# Nanobody variants against a Vibrio chalcone isomerase domain protein

The surface this nanobody covered on a Vibrio chalcone isomerase domain-containing protein spanned strands rich in aromatic and aliphatic side chains, one face of a helix, and neighboring loops. All structures and binding effects here were computed, not measured, and may be mistaken.

Target sequence: MKKYAGILMFGILMAANAQSSTPSSQDNQDWDGWKTVGKSSLSWLFFDIYKSELKTPDGIYKESGDVSPHPMALLINYLRDIPKQQLLDVTQEQWEHLGYSKEQRDDWIATLSGIYPDINKGERLVYVSDGENGQFIFYDSQNKANHLGDITSEQLNDAFLSIWFSPDTEYPKHRQQLIGQQTLGKRR

Starting nanobody: QVQLVESGGGVVQPGRSLRLSCAASGFDFEDYPVGWYRQAPGKQRELVAYIIDGDGDTRYADSVKGRFTISRDNSKNTMYLQMNSLKPEDTAVYYCARGSLLRPRGIYWGQGTQVTVSS

A model of the two together, with the target as the first chain:
């Protein structure tokens, strides 16, 4: 969030009235200009939990044998407080469902335990992947961006994204909505 | 290893009360929604009640609303179901359950406790 550059300079001709203040924000914001592929939501009984959105540079998700075949950004906007430990526990459970070994899951959970935050209602978690490596960006209740950590293992990048984008995901309708193949179906 | 152990079931006459307890271990109890389901002979397992936190975030099946009260004591890792004005239709095996807000289909079950309401 910005204050700008623009600042006064309103030099308005400005051309330049760009918001230039935040150093690494510009790189972390490249995905913000990407196009929406699809949106979905997660509800439990009648409680709304989060809304999700997939973005890619051209607005298309190319299905292949690789869950991250191109750059992509997964945005999760939480509608309820979620403790960090619950994020870790569900990630472990989803990986178990997807068939990853206990040794892999324990190793990867150790990595995510240094990254995942406690989440308050209204906060966002964004995972941006270039297809091999990724990063977590967290937007707090004041919409301030915080870089939480990098994922430099392609195996972990794919395993994280597989929770939503594997053909074997536990939530195939949620996946269909995220990848732009939305169809009417039962809600959770 | 999530473990849920129910107790308090039994045989009672219609109109009486029972209190079920569910002792939980193997997870951070206060961070998860917990609830009760029941299964009568020949029927599918159905939701009875859920509680996410103390106040305001409970849900009851219509058939038990006003008669049953769910509660939790996070300091004892225990959930309760107070069942008043019991009817023969309440006869079932009652299961403690741990849900997950982020994984709606990921329900962990106890072994169940029998409740029989008969004259």
């Amino acid at each position: 969030m910005k204050k700008y550059a623009g600042i006064l300079m309103f030099g308005i001709l400005m051309a330049a009235n760009a918001q230039s203040s935040t150093p690494s924000s510009q790189d972390n914001q490249d995905w913000d200009g990407w196009k929406t592929v699809g949106k979905s939501s997660l509800s439990w009984l009648f409680f709304d939990i989060y809304k999700s959105e997939l973005k890619t540079p051209d607005g298309i998700y190319k299905e292949s044998g690789d869950v991250s075949p191109h750059p992509m950004a997964l945005l999760i906007n939480y509608l309820r407080d979620i403790p960090k430990q619950q994020l870790l526990d569900v990630t472990q459970e989803q990986w178990e469902h997807l068939g990853y070994s206990k040794e892999q899951r324990d190793d990867w959970i150790a990595t995510l335990s240094g990254i995942y935050p406690d989440i308050n209602k209204g906060e966002r978690l964004v995972y941006v992947s270039d297809g091999e490596n990724g990063q977590f960006i967290f937007y707090d209740s004041q919409n301030k961006a915080n870089h939480l950590g990098d994922i430099t293992s392609e195996q972990l990048n794919d395993a994280f994204l597989s929770i939503w984008f594997s053909p074997d995901t536990e939530y195939p309708k949620h996946r269909q909505q995220l990848i732009g193949q939305q169809t009417l179906g039962k809600r959770r | 290893q999530v473990q849920l152990v129910e107790s308090g079931g039994g045989v009672v006459q219609p109109g009486r009360s029972l209190r079920l307890s569910c002792a939980a271990s193997g997870f951070d109890f206060e961070d998860y929604p917990v609830g009760w389901y029941r299964q009568a002979p020949g029927k599918q397992r159905e939701l009875v009640a859920y509680i996410i936190d103390g106040d305001g975030d409970t849900r009851y099946a219509d058939s038990v609303k006003g008669r049953f009260t769910i509660s939790r004591d996070n300091s004892k890792n225990t959930m309760y179901l107070q069942m008043n004005s019991l009817k023969p239709e309440d006869t079932a095996v009652y299961y403690c359950a741990r849900g997950s807000l982020l994984r709606p289909r990921g329900i962990y079950w106890g072994q169940g406790t029998q409740v029989t309401v008969s004259s």

Each mutant was built on and compared with the current lead, initially the starting design. Numbering is sequential along each chain. Replaced residues belong to the nanobody, and their contact partners to the target.

## Glycine 99 to tyrosine, leucine 102 to valine

In CDR3, Gly99 grazed target Trp44, while Leu102 nestled against target Tyr50, Ile82, Leu87 and Val90. Predicted binding was greatly reduced. No reliable pose emerged, so crowding by tyrosine and valine's shorter reach were only possible explanations.

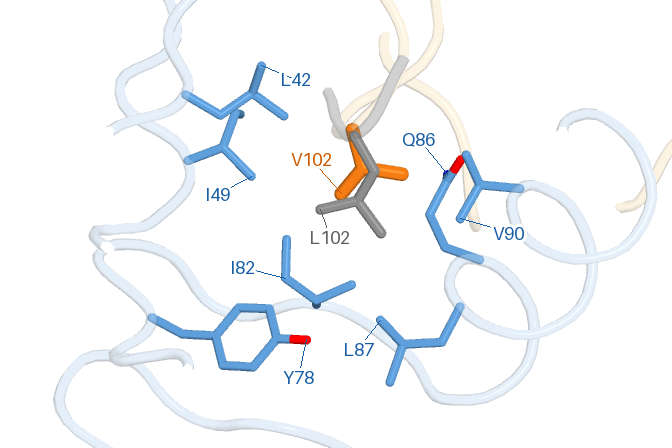
Leucine 102 to valine (old side chain gray, new orange), with target Ile82, Leu87 and Val90 in blue. Each close-up shows one of several predicted models, with close polar atoms joined by dashes; the text goes by what most predictions agree on, which may be fewer bonds.

## Glycine 54 to arginine, aspartate 55 to lysine

Neither CDR2 residue had a lasting target contact. The mutant was predicted to bind more tightly and became the current lead. Arg54 found no steady partner and Lys55 only brushed Asp81, so contacts explained little, though positive charge may have suited that acidic neighbor.

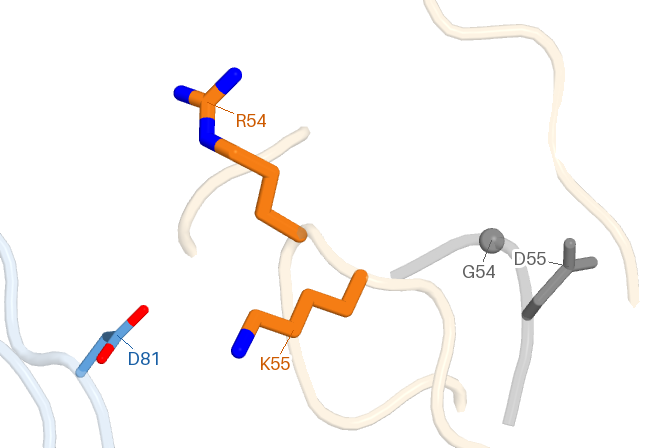
Glycine 54 to arginine and aspartate 55 to lysine near target Asp81, with the old binder overlaid on the new pose.

## Lysine 55 to tyrosine, proline 104 to methionine

Lys55 skimmed Asp81, and CDR3's Pro104 rested on Leu42, Trp44 and Tyr171. These replacements were expected to hurt. Tyr55 hydrogen-bonded to Asp81, while Met104 kept Trp44 and made a backbone hydrogen bond to Tyr171. Lost packing against Leu42 and Tyr171 may have outweighed those bonds.

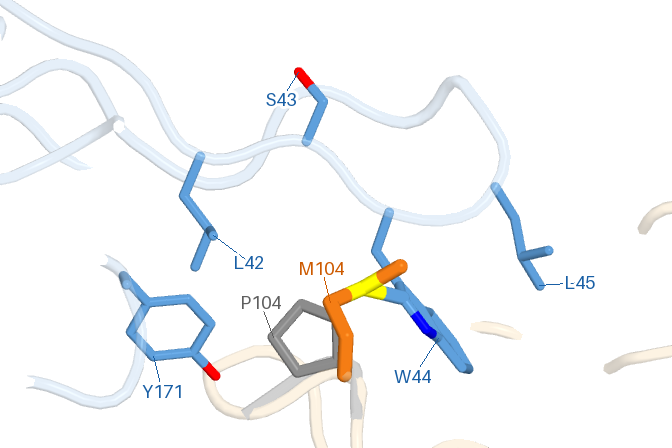
Proline 104 to methionine beside target Leu42, Trp44 and Tyr171.

## Tyrosine 50 to glutamate, leucine 101 to histidine

The nanobody's Tyr50, in CDR2, covered Trp44 and Leu45, and CDR3's Leu101 touched Trp44, Ile49 and Ile82. The pair was predicted to destabilize the complex severely. There was no dependable pose, but polar side chains plausibly suited this greasy patch poorly.

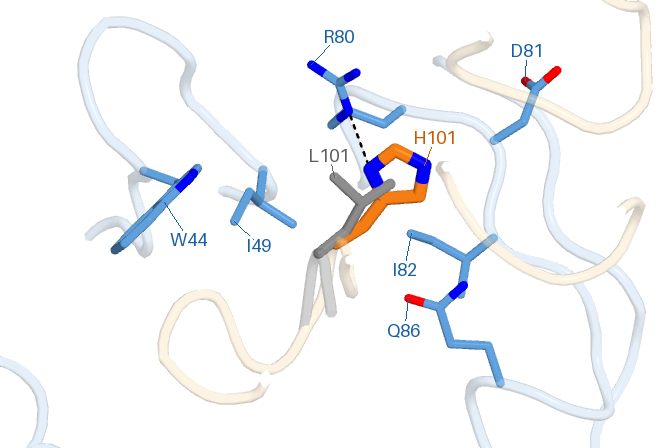
Leucine 101 to histidine near target Trp44, Ile49 and Ile82.

## Leucine 101 to isoleucine, arginine 103 to tyrosine

Leu101 occupied that same patch, while nearby Arg103 lay on Val90 and formed salt bridges with Glu93 and Glu170. Predicted binding was reduced. Ile101 traded Trp44 for Gln86, and Tyr103 hydrogen-bonded to Glu170 but could not form salt bridges. Either loss could have mattered.

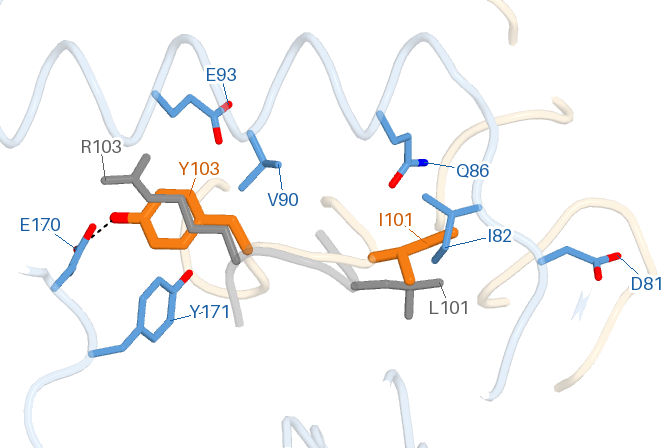
Leucine 101 to isoleucine and arginine 103 to tyrosine, with target Ile82, Gln86, Glu93 and Glu170.

## Aspartate 31 to glutamate, tyrosine 32 to lysine

In CDR1, Asp31 touched Pro83 and made a backbone hydrogen bond to Gln86. Tyr32 leaned on Gln86 and hydrogen-bonded to Asp89. This mutant was predicted to bind far more weakly. Lys32 gained a salt bridge with Asp89, but both positions lost their packing, which was probably worth more.

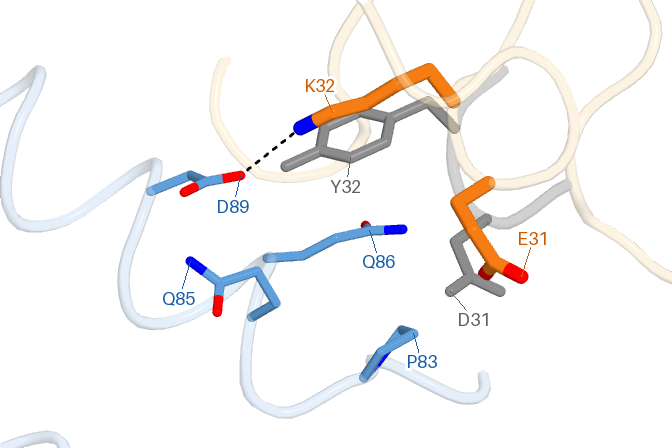
Aspartate 31 to glutamate and tyrosine 32 to lysine beside target Pro83, Gln86 and Asp89.

## Aspartate 53 to asparagine, proline 104 to alanine

CDR2's Asp53 formed a salt bridge with Arg80, and Pro104 sat against Leu42, Trp44 and Tyr171. The replacements were expected to hurt badly. The pose was uncertain, leaving the missing charge and the missing rigid ring both suspect.

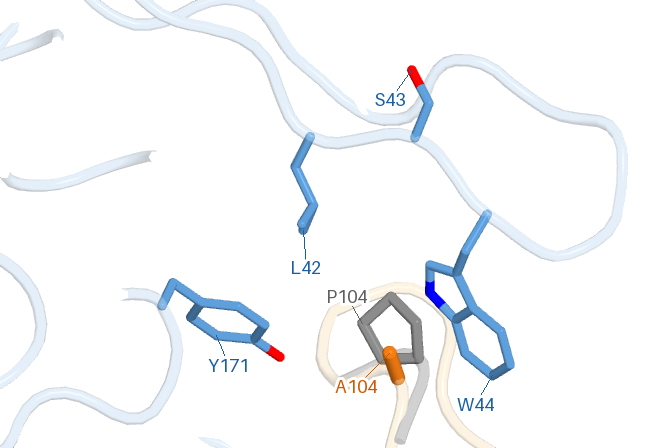
Proline 104 to alanine near target Leu42, Trp44 and Tyr171.

## Isoleucine 52 to methionine, leucine 101 to phenylalanine

CDR2's Ile52 contacted Trp44 and Phe47, while Leu101 met Trp44, Ile49 and Ile82. Predicted binding was essentially unchanged, and the current lead stayed. Both replacements preserved those hydrophobic contacts, which likely explained the tolerance. Phe101 also reached target Arg80, whose salt bridge with nanobody Asp57 disappeared.

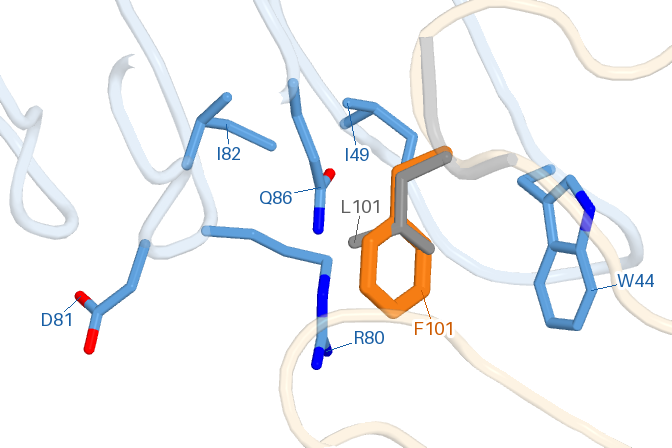
Leucine 101 to phenylalanine among target Trp44, Ile49, Arg80 and Ile82.

## Aspartate 57 to glutamate, serine 100 to asparagine

CDR2's Asp57 paired with Arg80, and CDR3's Ser100 made a backbone hydrogen bond to Trp44. Predicted binding was greatly improved, making this the current lead. Glu57 kept the salt bridge, while Asn100 packed against Gln86 and hydrogen-bonded to its backbone. This added hold on the helix may have helped, as may glutamate's longer reach.

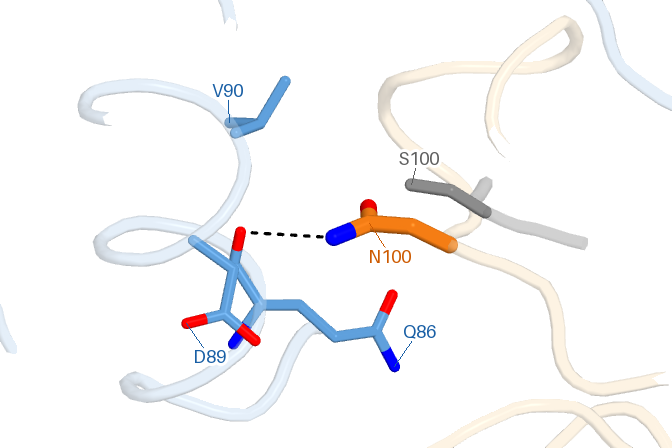
Serine 100 to asparagine beside target Gln86, Asp89 and Val90.

## Glutamate 57 to phenylalanine, proline 104 to phenylalanine

Glu57 bridged to Arg80, and Pro104 touched Leu42, Trp44 and Tyr171. Much weaker binding was predicted. Phe57 met Phe47 instead of Arg80, and Phe104 exchanged Tyr171 for Ser43. The new aromatic packing apparently could not repay those losses.

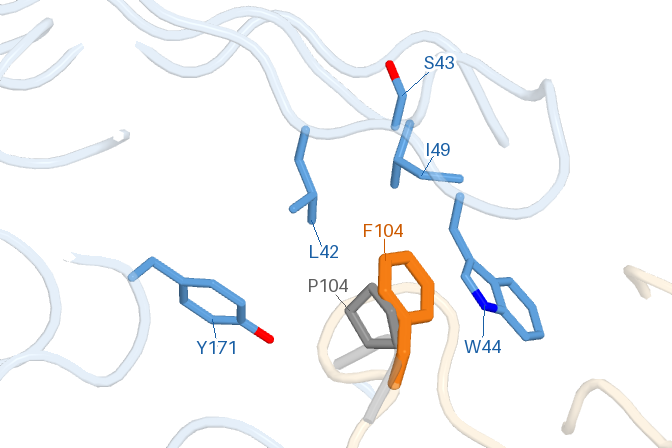
Proline 104 to phenylalanine with target Leu42, Ser43, Trp44 and Tyr171.

## Lysine 55 to asparagine, leucine 101 to phenylalanine

By now Lys55 formed a salt bridge with Asp81, and Leu101 supplemented its hydrophobic contacts with a backbone hydrogen bond to Gln86. Predicted binding fell sharply. Asn55 lost Asp81, while Phe101 gained Arg80 but lost the Gln86 bond. Since phenylalanine had been tolerated earlier, the missing charge seemed the likelier cause.

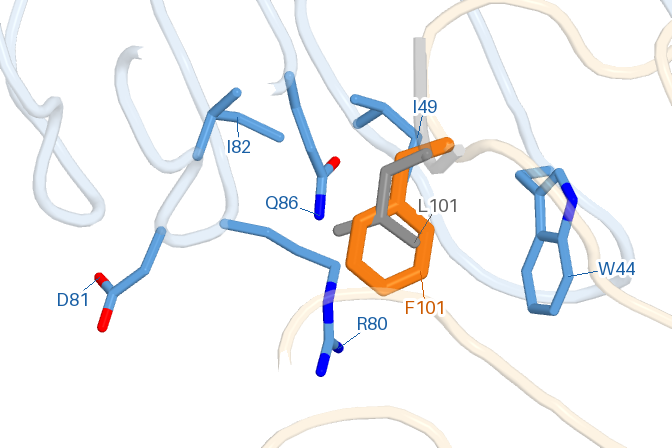
Leucine 101 to phenylalanine near target Trp44, Arg80 and Gln86.

## Leucine 102 to isoleucine, arginine 103 to tyrosine

Leu102 lay among target Tyr50, Ile82, Leu87 and Val90, and Arg103 paired with Glu93 and Glu170. The combination was predicted to destabilize the complex strongly. Ile102 retained only Ile82 and Val90, and Tyr103 moved onto Tyr171. Poorer packing and lost salt bridges may both have contributed.

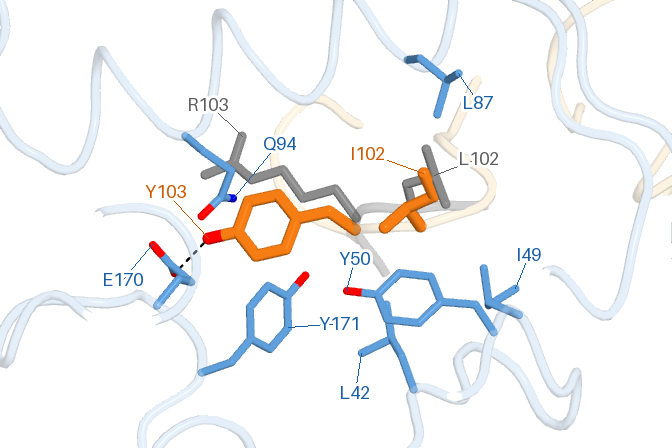
Leucine 102 to isoleucine and arginine 103 to tyrosine, with target Tyr50, Leu87, Glu170 and Tyr171.

## Lysine 55 to arginine, leucine 101 to phenylalanine

Lys55 paired with Asp81, and Leu101 touched Trp44, Ile49, Ile82 and Gln86. Predicted binding was about the same, so the current lead remained. Both new residues kept those partners, and Phe101 added Arg80. Only position 55 distinguished this from the Asn55 mutant, suggesting that positive charge there mattered.

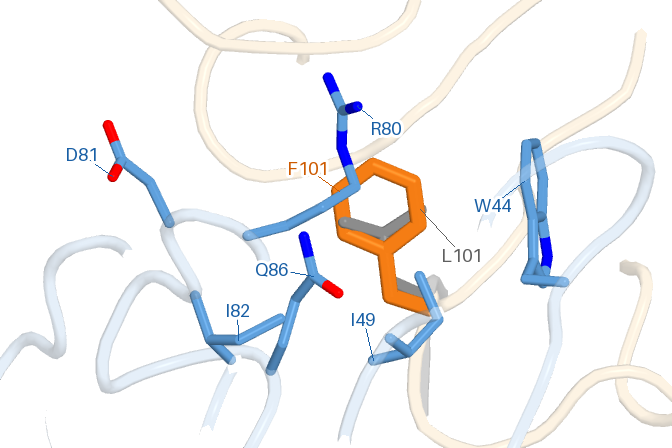
Leucine 101 to phenylalanine beside target Trp44, Ile49, Ile82 and Gln86.

## Tyrosine 32 to phenylalanine, tyrosine 108 to lysine

Tyr32 lay along Gln85, Gln86 and Asp89, hydrogen-bonding to the last, while CDR3's Tyr108 hardly reached Glu93. The replacements were expected to help, and this became the current lead. Phe32 kept the packing, Lys108 formed a salt bridge with Glu93, and nanobody Arg98 and Asn100 engaged target Asp89. Better pairing with the helix's acidic residues was a plausible reason.

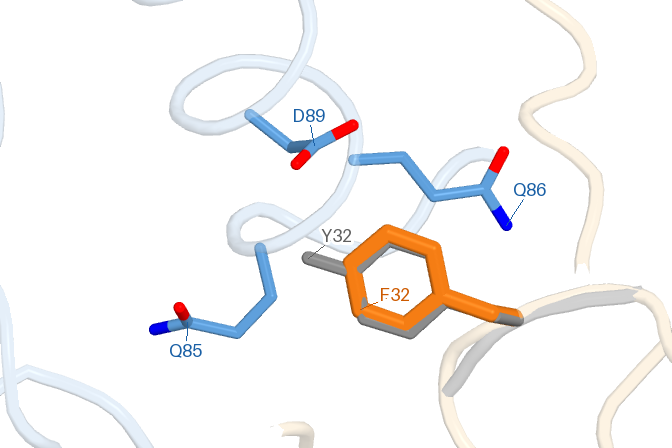
Tyrosine 32 to phenylalanine near target Gln85, Gln86 and Asp89, with the old binder overlaid on the new pose.

## Phenylalanine 32 to tyrosine, asparagine 100 to serine

Phe32 covered Gln85, Gln86 and Asp89, and Asn100 bonded with Trp44, Gln86 and Asp89. Predicted binding was greatly reduced. Tyr32 regained its hydrogen bond but packed only against Gln86, and Ser100 kept only Trp44. Nanobody Arg98 and Lys108 also lost their salt bridges, suggesting a broadly loosened hold on the helix.

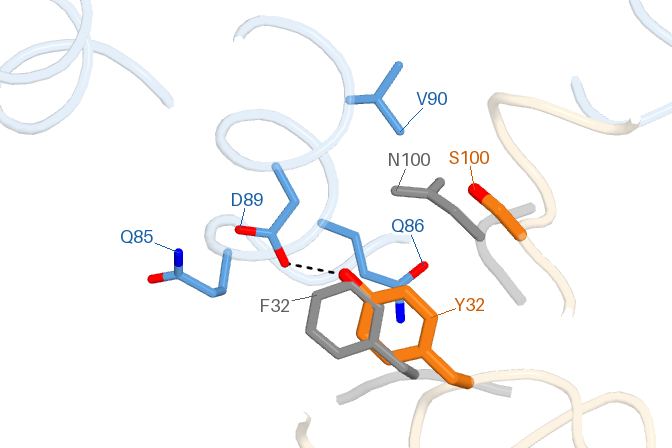
Phenylalanine 32 to tyrosine and asparagine 100 to serine beside target Gln85, Gln86 and Asp89.

## Phenylalanine 32 to aspartate, lysine 108 to arginine

Phe32 rested on the helix, where Lys108 paired with Glu93. The mutant was predicted to bind much more weakly. Asp32 hydrogen-bonded to Gln86 but sat close to Asp89, and Arg108 had no stable partner. Charge repulsion probably compounded the lost contacts.

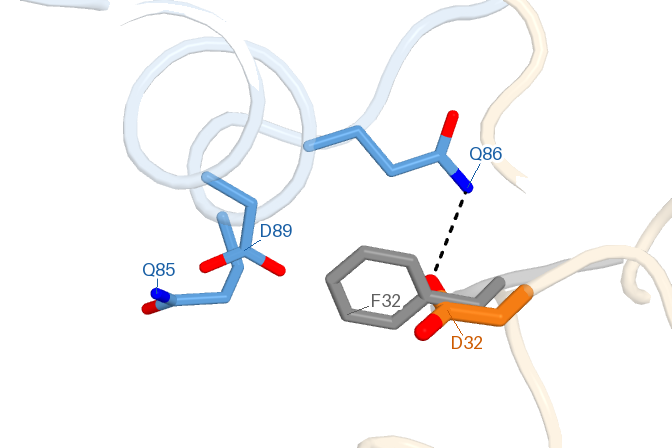
Phenylalanine 32 to aspartate near target Gln85, Gln86 and Asp89.

## The overall best design

The best variant carried Phe32, Arg54, Lys55, Glu57, Asn100 and Lys108. It had a confidently modelled interface and was predicted to bind far more tightly than the start.

Final nanobody: QVQLVESGGGVVQPGRSLRLSCAASGFDFEDFPVGWYRQAPGKQRELVAYIIDRKGETRYADSVKGRFTISRDNSKNTMYLQMNSLKPEDTAVYYCARGNLLRPRGIKWGQGTQVTVSS

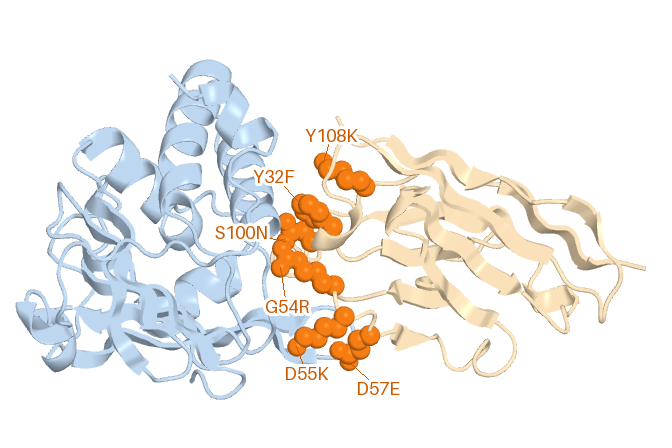
The final complex, with the target pale blue, the nanobody pale orange and side chains differing from the start as orange spheres.

## What this target wants

The predictions favored a hydrophobic center, with nanobody Tyr50, Ile52, Leu101 and Pro104 around target Trp44, and nanobody Leu102 against the helix. Methionine at 52 and phenylalanine at 101 were tolerated.

Around that center, they favored complementary charges: nanobody Asp53 and Glu57 facing target Arg80, lysine or arginine at 55 facing Asp81, Arg103 facing Glu93 and Glu170, and Lys108 facing Glu93. Nanobody Phe32 and Asn100 supplied a ring and a hydrogen-bonding amide along target Gln86 and Asp89.

Mutants that made the center polar, charged position 32, or replaced Leu102, Arg103 or Pro104 were all predicted to bind more weakly. Those are the changes to avoid, although paired replacements left most individual contributions uncertain.